Researcher: The target is a bacterial DUF2795 domain-containing protein: MTSEHDKRTQGAGLQDETVALEHAAERLSDRFPEVPKEEIDQLVEEHYEQYDDAPVRDFVPVLVEHEVRAELDGETGEAE

The starting design is an antibody Fv: VH: EVTLKESGPALVKPTQTLTLTCTFSGFSEDDGVQSVGWIRQPPGKALEWLANISGKDRKPYNPSLKNRLTISKDTSKNQVVLTMTNMDPVDTATYYCARVRGGFFAVWGQGTMVTVSS VL: DIQMTQSPSSLSASVGDRVTITCLASEDISNRLAWYQQKPGKAPKLLIYAASTLESGVPSRFSGSGSGTDYTLTISSLQPEDFATYYCQQHDYYPLTFGGGTKVEIK

Predicted complex (target, then binder):
């Protein structure tokens, strides 16, 4: 373990991205109430994995939410 | 106007593999969801979900039966096939296929009764 | 696995009665709850999904409500064709699971 400052800072940064993804999943769940939350969570994880090596991460949660929304719109027939 | 029909044997011996086919018609290719699921119901008992197959070929299985179930899709024939290995008398049930929408079953076939007995 | 507990297991009612059936989930299912009607010898028929959304072609006397773990199917004025067994099903997490059913009989 490094210093408390290093541990806390590193954890907070990872936690911030994780919290943003959780909020994205909640918004997707609200928009697609007929789709299981487990499927929404899986889609979020799958799209998130595409960014594992991304050097710029500021917009990753936003991009993931957009991509999952687009996929779900095509699967559920948004016109309903 | 979507219809589904199950076909397969009415009688299966213990240890044999059951193969059920769901044939569907009256669907629109424009729906974006060509997902089918299988559900069974033992006589006088509650419904039990078995497996789904989605248009993106996702195949969630009931984990209590996962090693026994295989689901596949033949879009050229409008068919979904379920196989269930190592049948036992406790597997005696009516087997339904259904159109899956989201996580629920919007249109059901009439069901086919499968009896597992020596 | 999410366990679904339906109550009552059976009830007797008269034509015109208001009927209420409850479904309890063992954990929060975020309104991912469907209701089915099944008549003897027939396949189930979807009535409601996403807790409160009525499927097309289902009479408006059927309604669904609830949130979290507690959900209710209501038939506002029971008709002769409504005597059947009703099942709830959560569609939140796999495995998809059903309640034990509620048989609605003629009083």
């Amino acid at each position: 373990m490094t210093s408390e400052h290093d541990k806390r800072t590193q954890g907070a940064g990872l936690q911030d991205e994780t919290v943003a993804l959780e909020h994205a999943a909640e918004r997707l769940s609200d928009r697609f109430p007929e789709v299981p939350k487990e499927e929404i969570d899986q889609l979020v994880e799958e799209h998130y994995e595409q960014y594992d090596d991304a050097p710029v991460r500021d917009f990753v949660p936003v991009l993931v939410e957009h991509e999952v929304r687009a996929e779900l719109d095509g699967e559920t027939g948004e016109a309903e | 106007e979507v219809t589904l029909k199950e076909s397969g044997p009415a009688l299966v011996k213990p240890t044999q593999t059951l193969t059920l086919t769901c044939t569907f018609s009256g669907f629109s290719e424009d729906d974006g969801v060509q997902s089918v699921g299988w559900i069974r119901q033992p006589p006088g008992k509650a419904l039990e979900w078995l497996a789904n197959i989605s248009g993106k070929d996702r195949k969630p299985y009931n984990p209590s039966l996962k090693n026994r179930l295989t689901i596949s899709k033949d879009t050229s024939k409008n068919q979904v096939v379920l196989t269930m290995t190592n049948m036992d008398p406790v597997d005696t049930a009516t087997y339904y296929c259904a159109r899956v929408r989201g996580g629920f079953f919007a249109v059901w076939g009439q069901g086919t009764m499968v009896t597992v007995s020596s | 696995d999410i366990q679904m507990t339906q109550s009552p297991s059976s009830l007797s009612a008269s034509v015109g009665d208001r009927v209420t059936i409850t479904c309890l989930a063992s954990e929060d299912i975020s309104n991912r709850l469907a209701w089915y009607q099944q008549k003897p010898g027939k396949a189930p028929k979807l009535l409601i999904y996403a807790a409160s959304t009525l499927e097309s072609g289902v009479p408006s006397r059927f309604s669904g409500s609830g949130s979290g773990t507690d959900y209710t199917l209501t038939i506002s004025s029971l008709q002769p064709e409504d005597f059947a067994t009703y099942y709830c099903q959560q569609h939140d997490y796999y495995p998809l699971t059903f309640g034990g059913g509620t048989k609605v009989e003629i009083k």

How does it sit on the target?

Modeller: Every structure and binding outcome here comes from computed models of the complex, not from measurement. Numbering runs sequentially along each chain, without an antibody scheme.

The Fv sits over the target's loop from Phe32 to Pro36 and the acidic helix that follows. VL Arg32 and CDR-L3 hydrogen-bond to the target backbone, while VL Tyr49 and Ala50 rest against target Glu34 and Pro33, respectively. CDR-H3 also meets Glu34. Farther along, VH Lys56 and Arg58 form salt bridges with target glutamates. This design is our first reference.

Researcher: VL Arg32 hydrogen-bonds to the backbone of target Ser29, Phe32 and Val35, and lies against Ser29, Pro33 and Lys37. Does threonine in place of Arg32 improve binding, or is it a liability?

Modeller: It's a severe predicted liability, leaving no reliable binding pose. Threonine is probably too short to reach those backbone carbonyls.

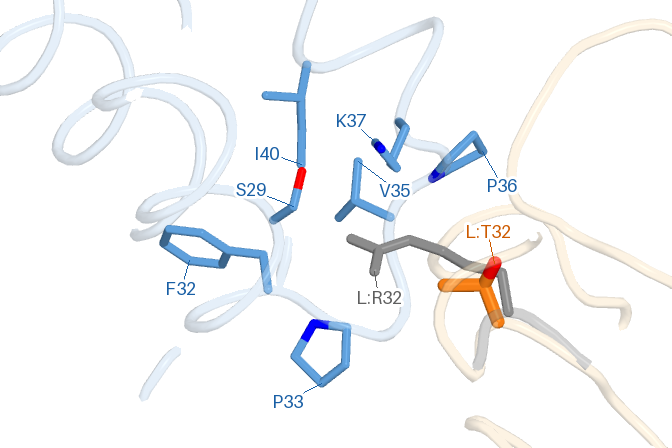
Threonine (orange) in place of VL Arg32 (gray), overlaid on the reference pose, with target residues including Ser29, Phe32 and Val35 in blue. Dashes in these pictures mark polar contacts in a single prediction; the discussion ignores those that don't recur across predictions.

Researcher: VH Phe104 rests against target Glu34. Gain, loss or no change from lysine in place of Phe104?

Modeller: A large predicted loss, with no dependable placement. Although lysine could pair with glutamate, the ring's broad packing surface seems to matter more.

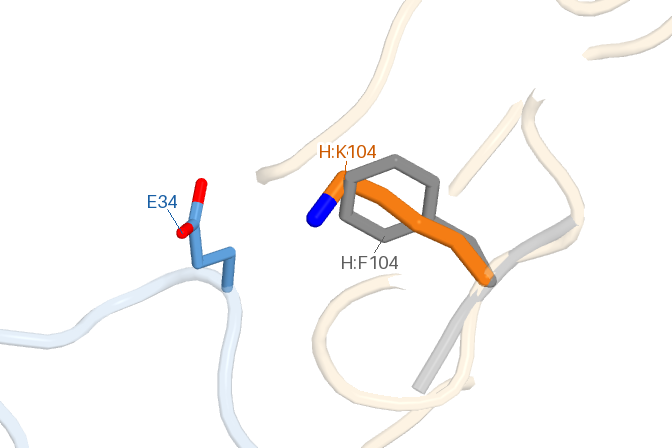
Lysine in place of VH Phe104, overlaid on the reference pose beside target Glu34.

Researcher: VH Arg58 forms salt bridges with target Glu46 and Glu71. Is the mutant with histidine in place of Arg58 a stronger binder?

Modeller: No, it's predicted to be far weaker, and its pose is uncertain. Histidine, shorter and mostly uncharged, probably cannot span those acids.

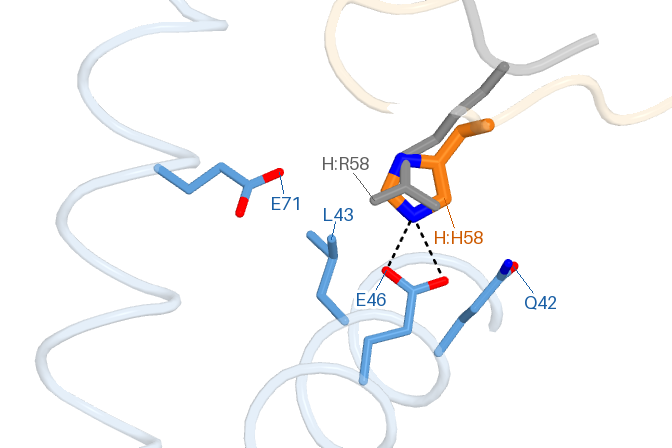
Histidine in place of VH Arg58, with target Glu46 and Glu71.

Researcher: VL His91 touches target Glu34 and hydrogen-bonds to its backbone. Does valine in place of His91 help or hurt?

Modeller: It hurts badly in the prediction, and no clear pose emerges. Valine lacks both a ring and a polar group, and either absence could matter.

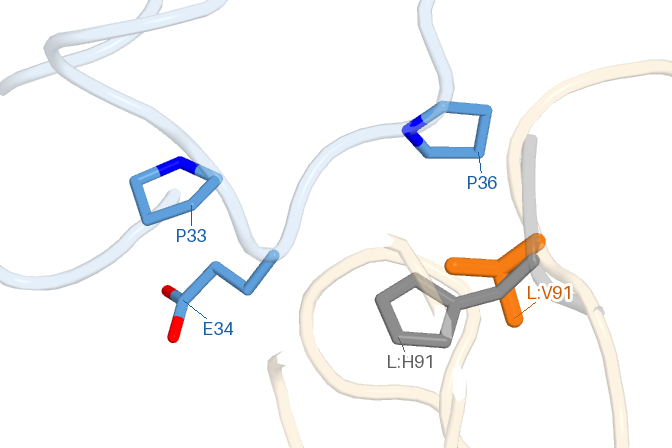
Valine in place of VL His91, overlaid on the reference pose near target Pro33, Glu34 and Pro36.

Researcher: At that same Glu34 contact, is there a gain, loss or no change from isoleucine in place of VL His91?

Modeller: A large computed loss, again without a trustworthy pose. Extra aliphatic bulk apparently cannot replace a polar ring.

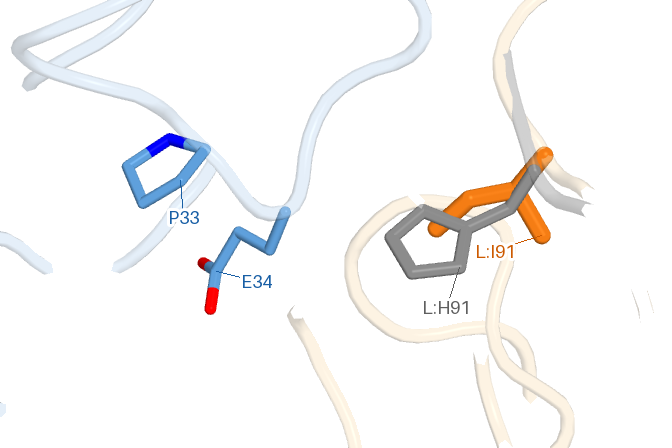
Isoleucine in place of VL His91, overlaid on the reference pose near target Pro33 and Glu34.

Researcher: VL Asp92 pairs backbone to backbone with target Lys37 and Glu38. It also touches Lys37 and makes a further hydrogen bond to its backbone. Does lysine in place of Asp92 make a stronger binder?

Modeller: No, a far weaker one is predicted, with no settled pose. A long, positive side chain may be unwelcome beside target Lys37.

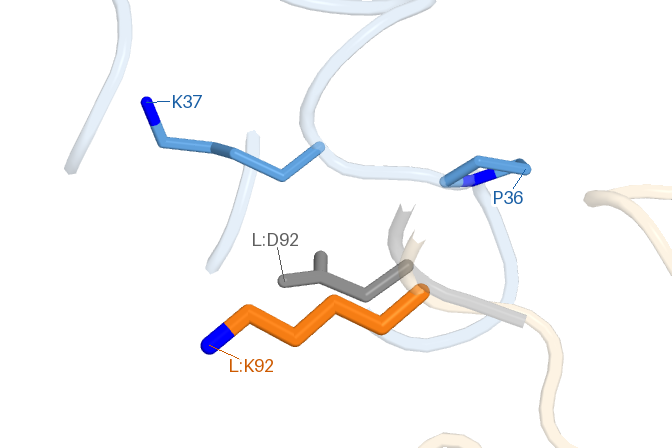
Lysine in place of VL Asp92, with target Pro36 and Lys37.

Researcher: Glutamate in place of VL Asp92 puts a longer acid beside target Lys37. Is that an improvement or a liability?

Modeller: A major predicted liability, and the Fv cannot be placed reliably. Charge alone is therefore insufficient. Aspartate's compact shape may support the backbone pairing.

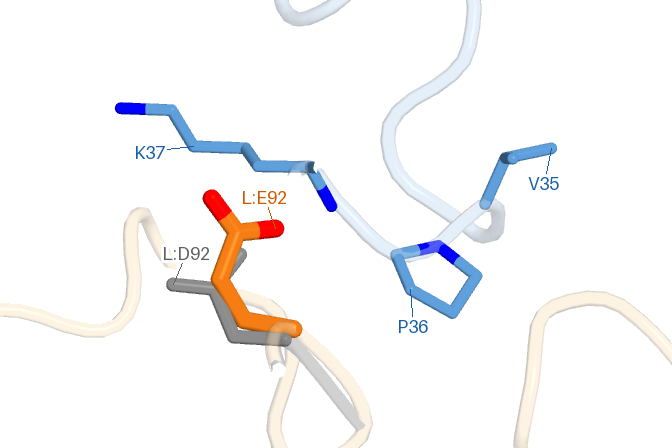
Glutamate in place of VL Asp92, overlaid on the reference pose near target Val35, Pro36 and Lys37.

Researcher: Gain, loss or no change from histidine in place of VL Arg32, which bonds to the backbone of target Ser29, Phe32 and Val35?

Modeller: A large modelled loss, with the pose unresolved. Histidine probably lacks the reach and steady positive charge that suit those carbonyls.

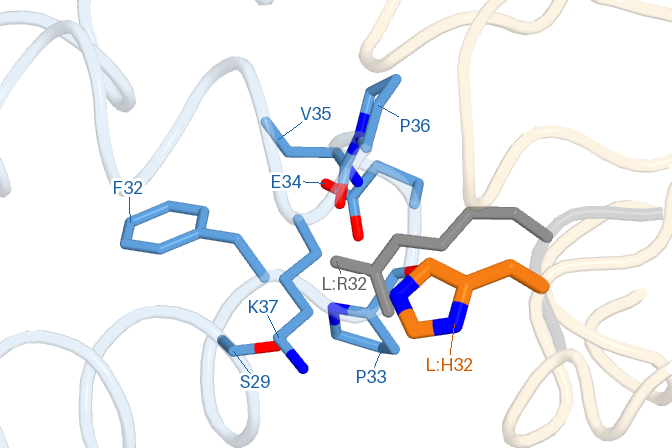
Histidine in place of VL Arg32, with target Ser29, Phe32 and Val35.

Researcher: VL Tyr93 lies against target Glu38 and hydrogen-bonds to Asp41. Is the mutant with lysine in place of Tyr93 stronger?

Modeller: Yes, it's predicted to be stronger and becomes the reference. Lysine still touches Glu38, but the Asp41 bond disappears, as does the salt bridge from VH Lys56 to target Glu71. The contacts don't explain the gain, though positive charge may suit this acidic helix.

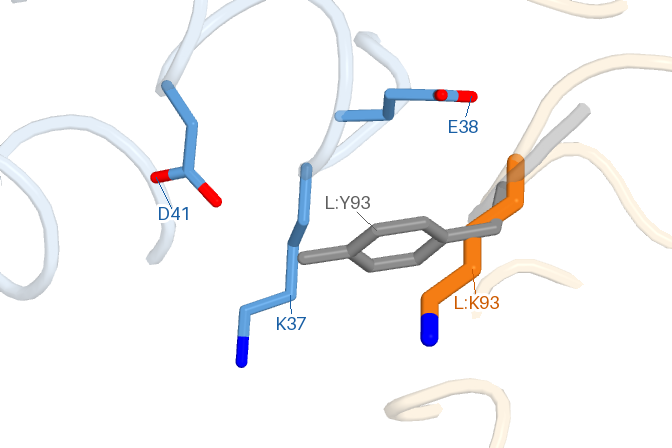
Lysine in place of VL Tyr93, with target Lys37, Glu38 and Asp41.

Researcher: In this reference, VL Arg32 keeps its backbone bonds and touches target Pro33 and Lys37. Does lysine in place of Arg32 improve binding, or is it a liability?

Modeller: It's a predicted liability, so arginine stays. Lysine keeps those backbone bonds, adds a hydrogen bond to target Ser29 and trades contact with Pro33 for Pro36. Elsewhere, VH Lys56 meets target Glu75, and VH Arg101 forms a salt bridge with target Glu34. Despite those additions, arginine's flat guanidinium group may fit the loop better.

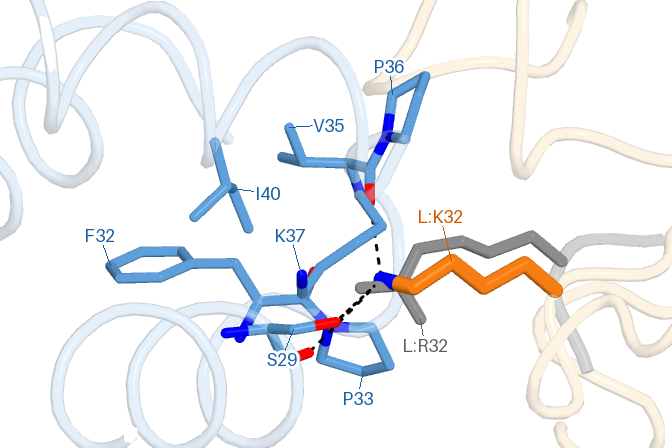
Lysine in place of VL Arg32, with target Ser29, Pro33 and Pro36.

Researcher: With VL Lys93 present, VL Asp92 shows only its backbone pairing with target Lys37 and Glu38. Gain, loss or no change from lysine in place of Asp92 now?

Modeller: Again a large predicted loss, with no credible pose. Even where contact runs through the backbone, the side chain may help shape the binder's loop.

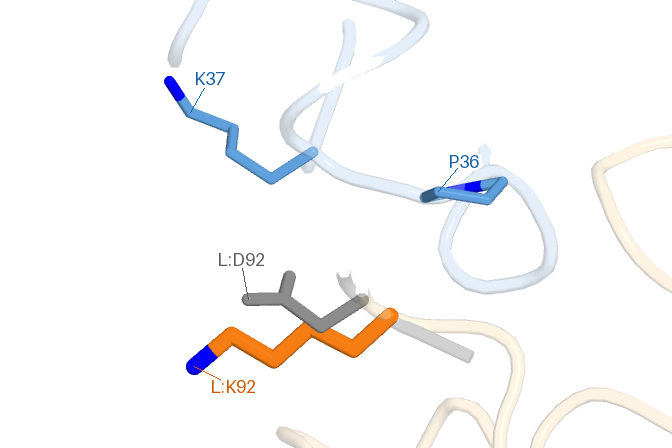
Lysine in place of VL Asp92, beside target Pro36 and Lys37.

Researcher: VH Gly103 makes a backbone-to-backbone hydrogen bond with target Glu34. Does glutamine in place of Gly103 give a stronger binder?

Modeller: No, it's modelled as far weaker, and its placement is uncertain. A side chain could crowd this close approach or disfavor a turn that glycine allows.

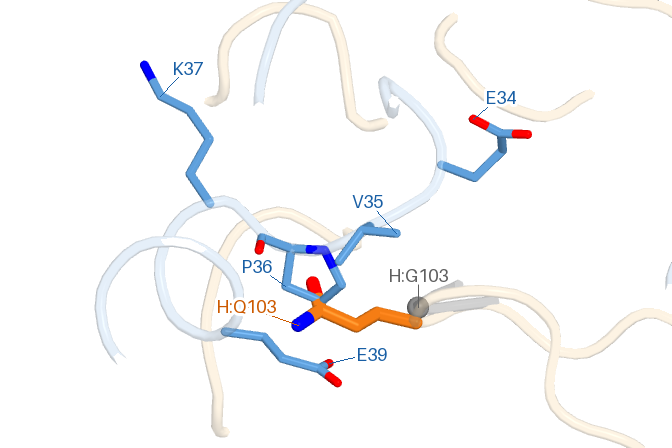
Glutamine in place of VH Gly103, overlaid on the reference pose near target Glu34, Val35 and Pro36.

Researcher: Does alanine in place of VL His91, at the target Glu34 contact, help or hurt?

Modeller: It's expected to hurt greatly, and no firm pose appears. Since even a small side chain fails, crowding alone probably doesn't explain valine and isoleucine. All of them remove the ring and its hydrogen bond.

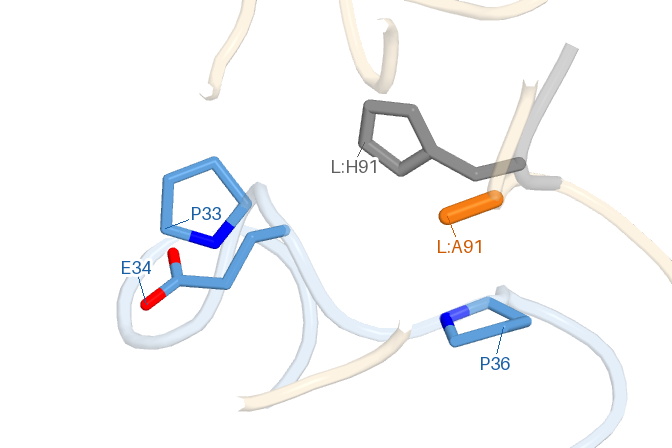
Alanine in place of VL His91, with target Pro33, Glu34 and Pro36.

Researcher: Gain, loss or no change from isoleucine in place of VL Arg32, with its backbone bonds and its contacts to target Pro33 and Lys37?

Modeller: A large predicted loss, without a convincing pose. A hydrocarbon side chain cannot donate hydrogen bonds, which likely leaves those carbonyls unpartnered.

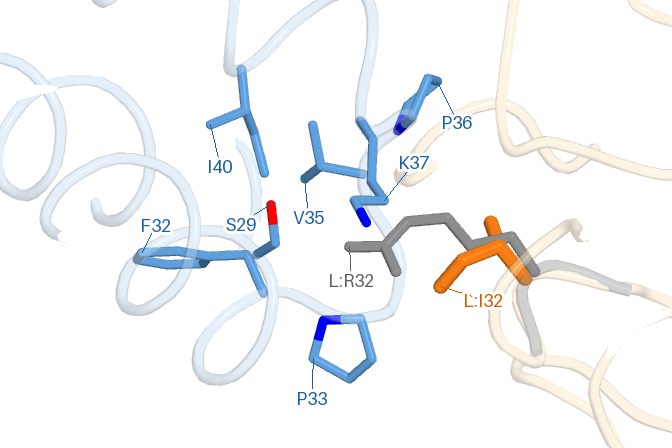
Isoleucine in place of VL Arg32, overlaid on the reference pose near target Ser29, Phe32 and Val35.

Researcher: VH Pro60 has no consistent contact with the target. Is the mutant with arginine in place of Pro60 stronger?

Modeller: Yes, stronger in the prediction, and it becomes the reference, keeping VL Lys93. Arginine hydrogen-bonds to target Gln42, and VL Tyr94 gains contact with target Pro36. The long polar side chain seems to close a gap to the helix.

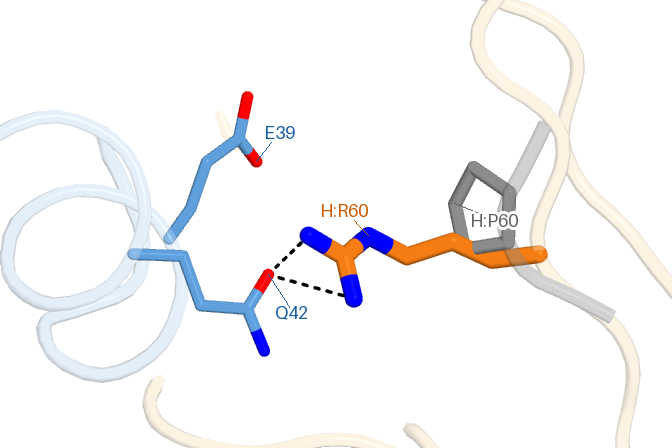
Arginine in place of VH Pro60, with target Glu39 and Gln42.

Researcher: Does tyrosine in place of VH Arg60, the partner of target Gln42, improve binding, or is it a liability?

Modeller: It's a computed liability, so arginine is kept. Tyrosine leans on target Glu39 but loses the Gln42 bond. A flexible, positive donor probably suits this acidic surface better.

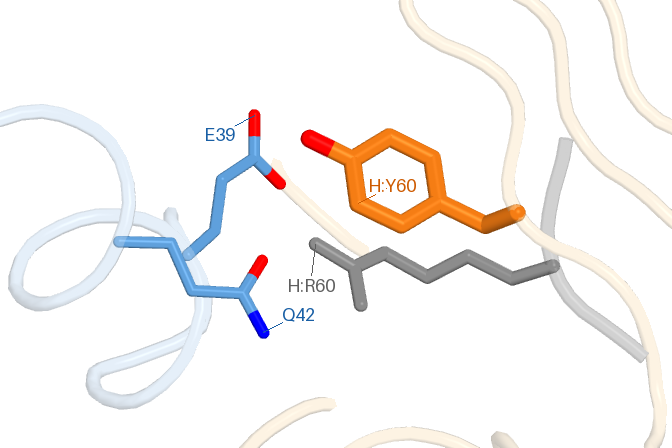
Tyrosine in place of VH Arg60, with target Glu39 and Gln42.

Researcher: VL His91 still touches target Glu34 and bonds to its backbone. Gain, loss or no change from tyrosine in place of His91?

Modeller: A predicted gain, and the edit is kept. Tyrosine bonds to the backbone of target Pro33 instead and lies along Glu34, Val35 and Pro36. Salt bridges also form from VH Arg60 to target Glu39 and from VH Arg101 to target Glu34. The larger polar ring probably covers more of the loop while still supplying a hydrogen bond.

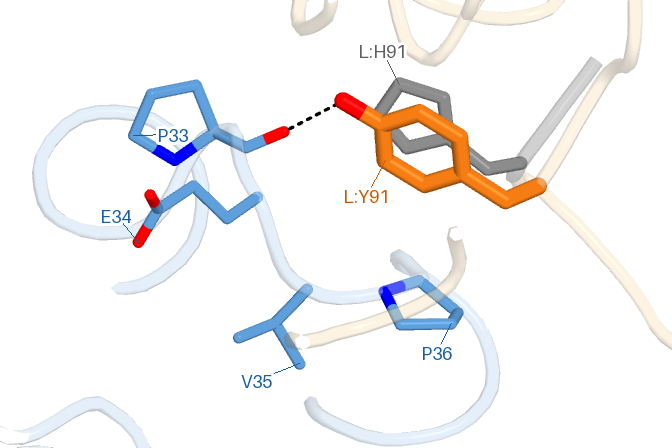
Tyrosine in place of VL His91, with target Pro33, Glu34, Val35 and Pro36.

Researcher: Which design is best overall?

Modeller: The one combining VH Arg60, VL Tyr91 and VL Lys93. It is predicted to bind far better than the start, with a confidently modelled interface that again includes the salt bridge from VH Lys56 to target Glu71.

Its sequence is: VH: EVTLKESGPALVKPTQTLTLTCTFSGFSEDDGVQSVGWIRQPPGKALEWLANISGKDRKRYNPSLKNRLTISKDTSKNQVVLTMTNMDPVDTATYYCARVRGGFFAVWGQGTMVTVSS VL: DIQMTQSPSSLSASVGDRVTITCLASEDISNRLAWYQQKPGKAPKLLIYAASTLESGVPSRFSGSGSGTDYTLTISSLQPEDFATYYCQQYDKYPLTFGGGTKVEIK

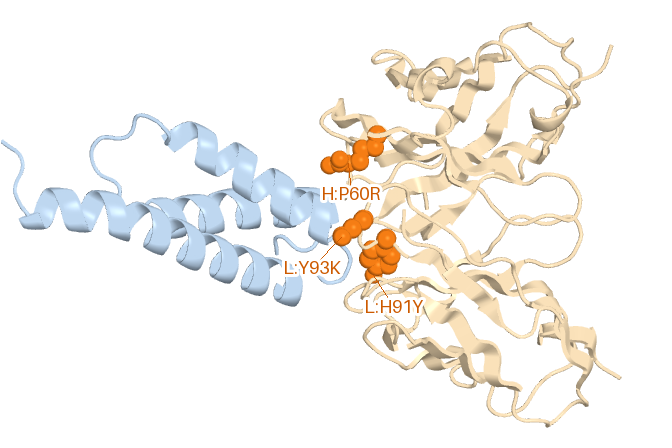
The final complex, with the target pale blue, the binder pale orange and the side chains that differ from the start as orange spheres.

Researcher: What does this target want from a binder?

Modeller: The predictions favor a close grip on the backbone in and around the target's loop. That means arginine at VL 32, a hydrogen-bonding ring at VL 91, preferably tyrosine, compact aspartate at VL 92 and glycine at VH 103. Aromatic rings at VH Phe104 and VL Tyr49 flank target Glu34, while VL Tyr94 meets target Pro36, Glu38 and Glu39.

Around that core, they favor long, positive side chains facing the target's glutamates, at VH 56, 58, 60 and 101 and at VL 93. That preference is local, since lysine fares badly at VH 104 and VL 92. The predictions also argue against shortening VL Arg32 or VH Arg58, lengthening VL Asp92, adding bulk at VH Gly103 or putting an aliphatic side chain at VL 91.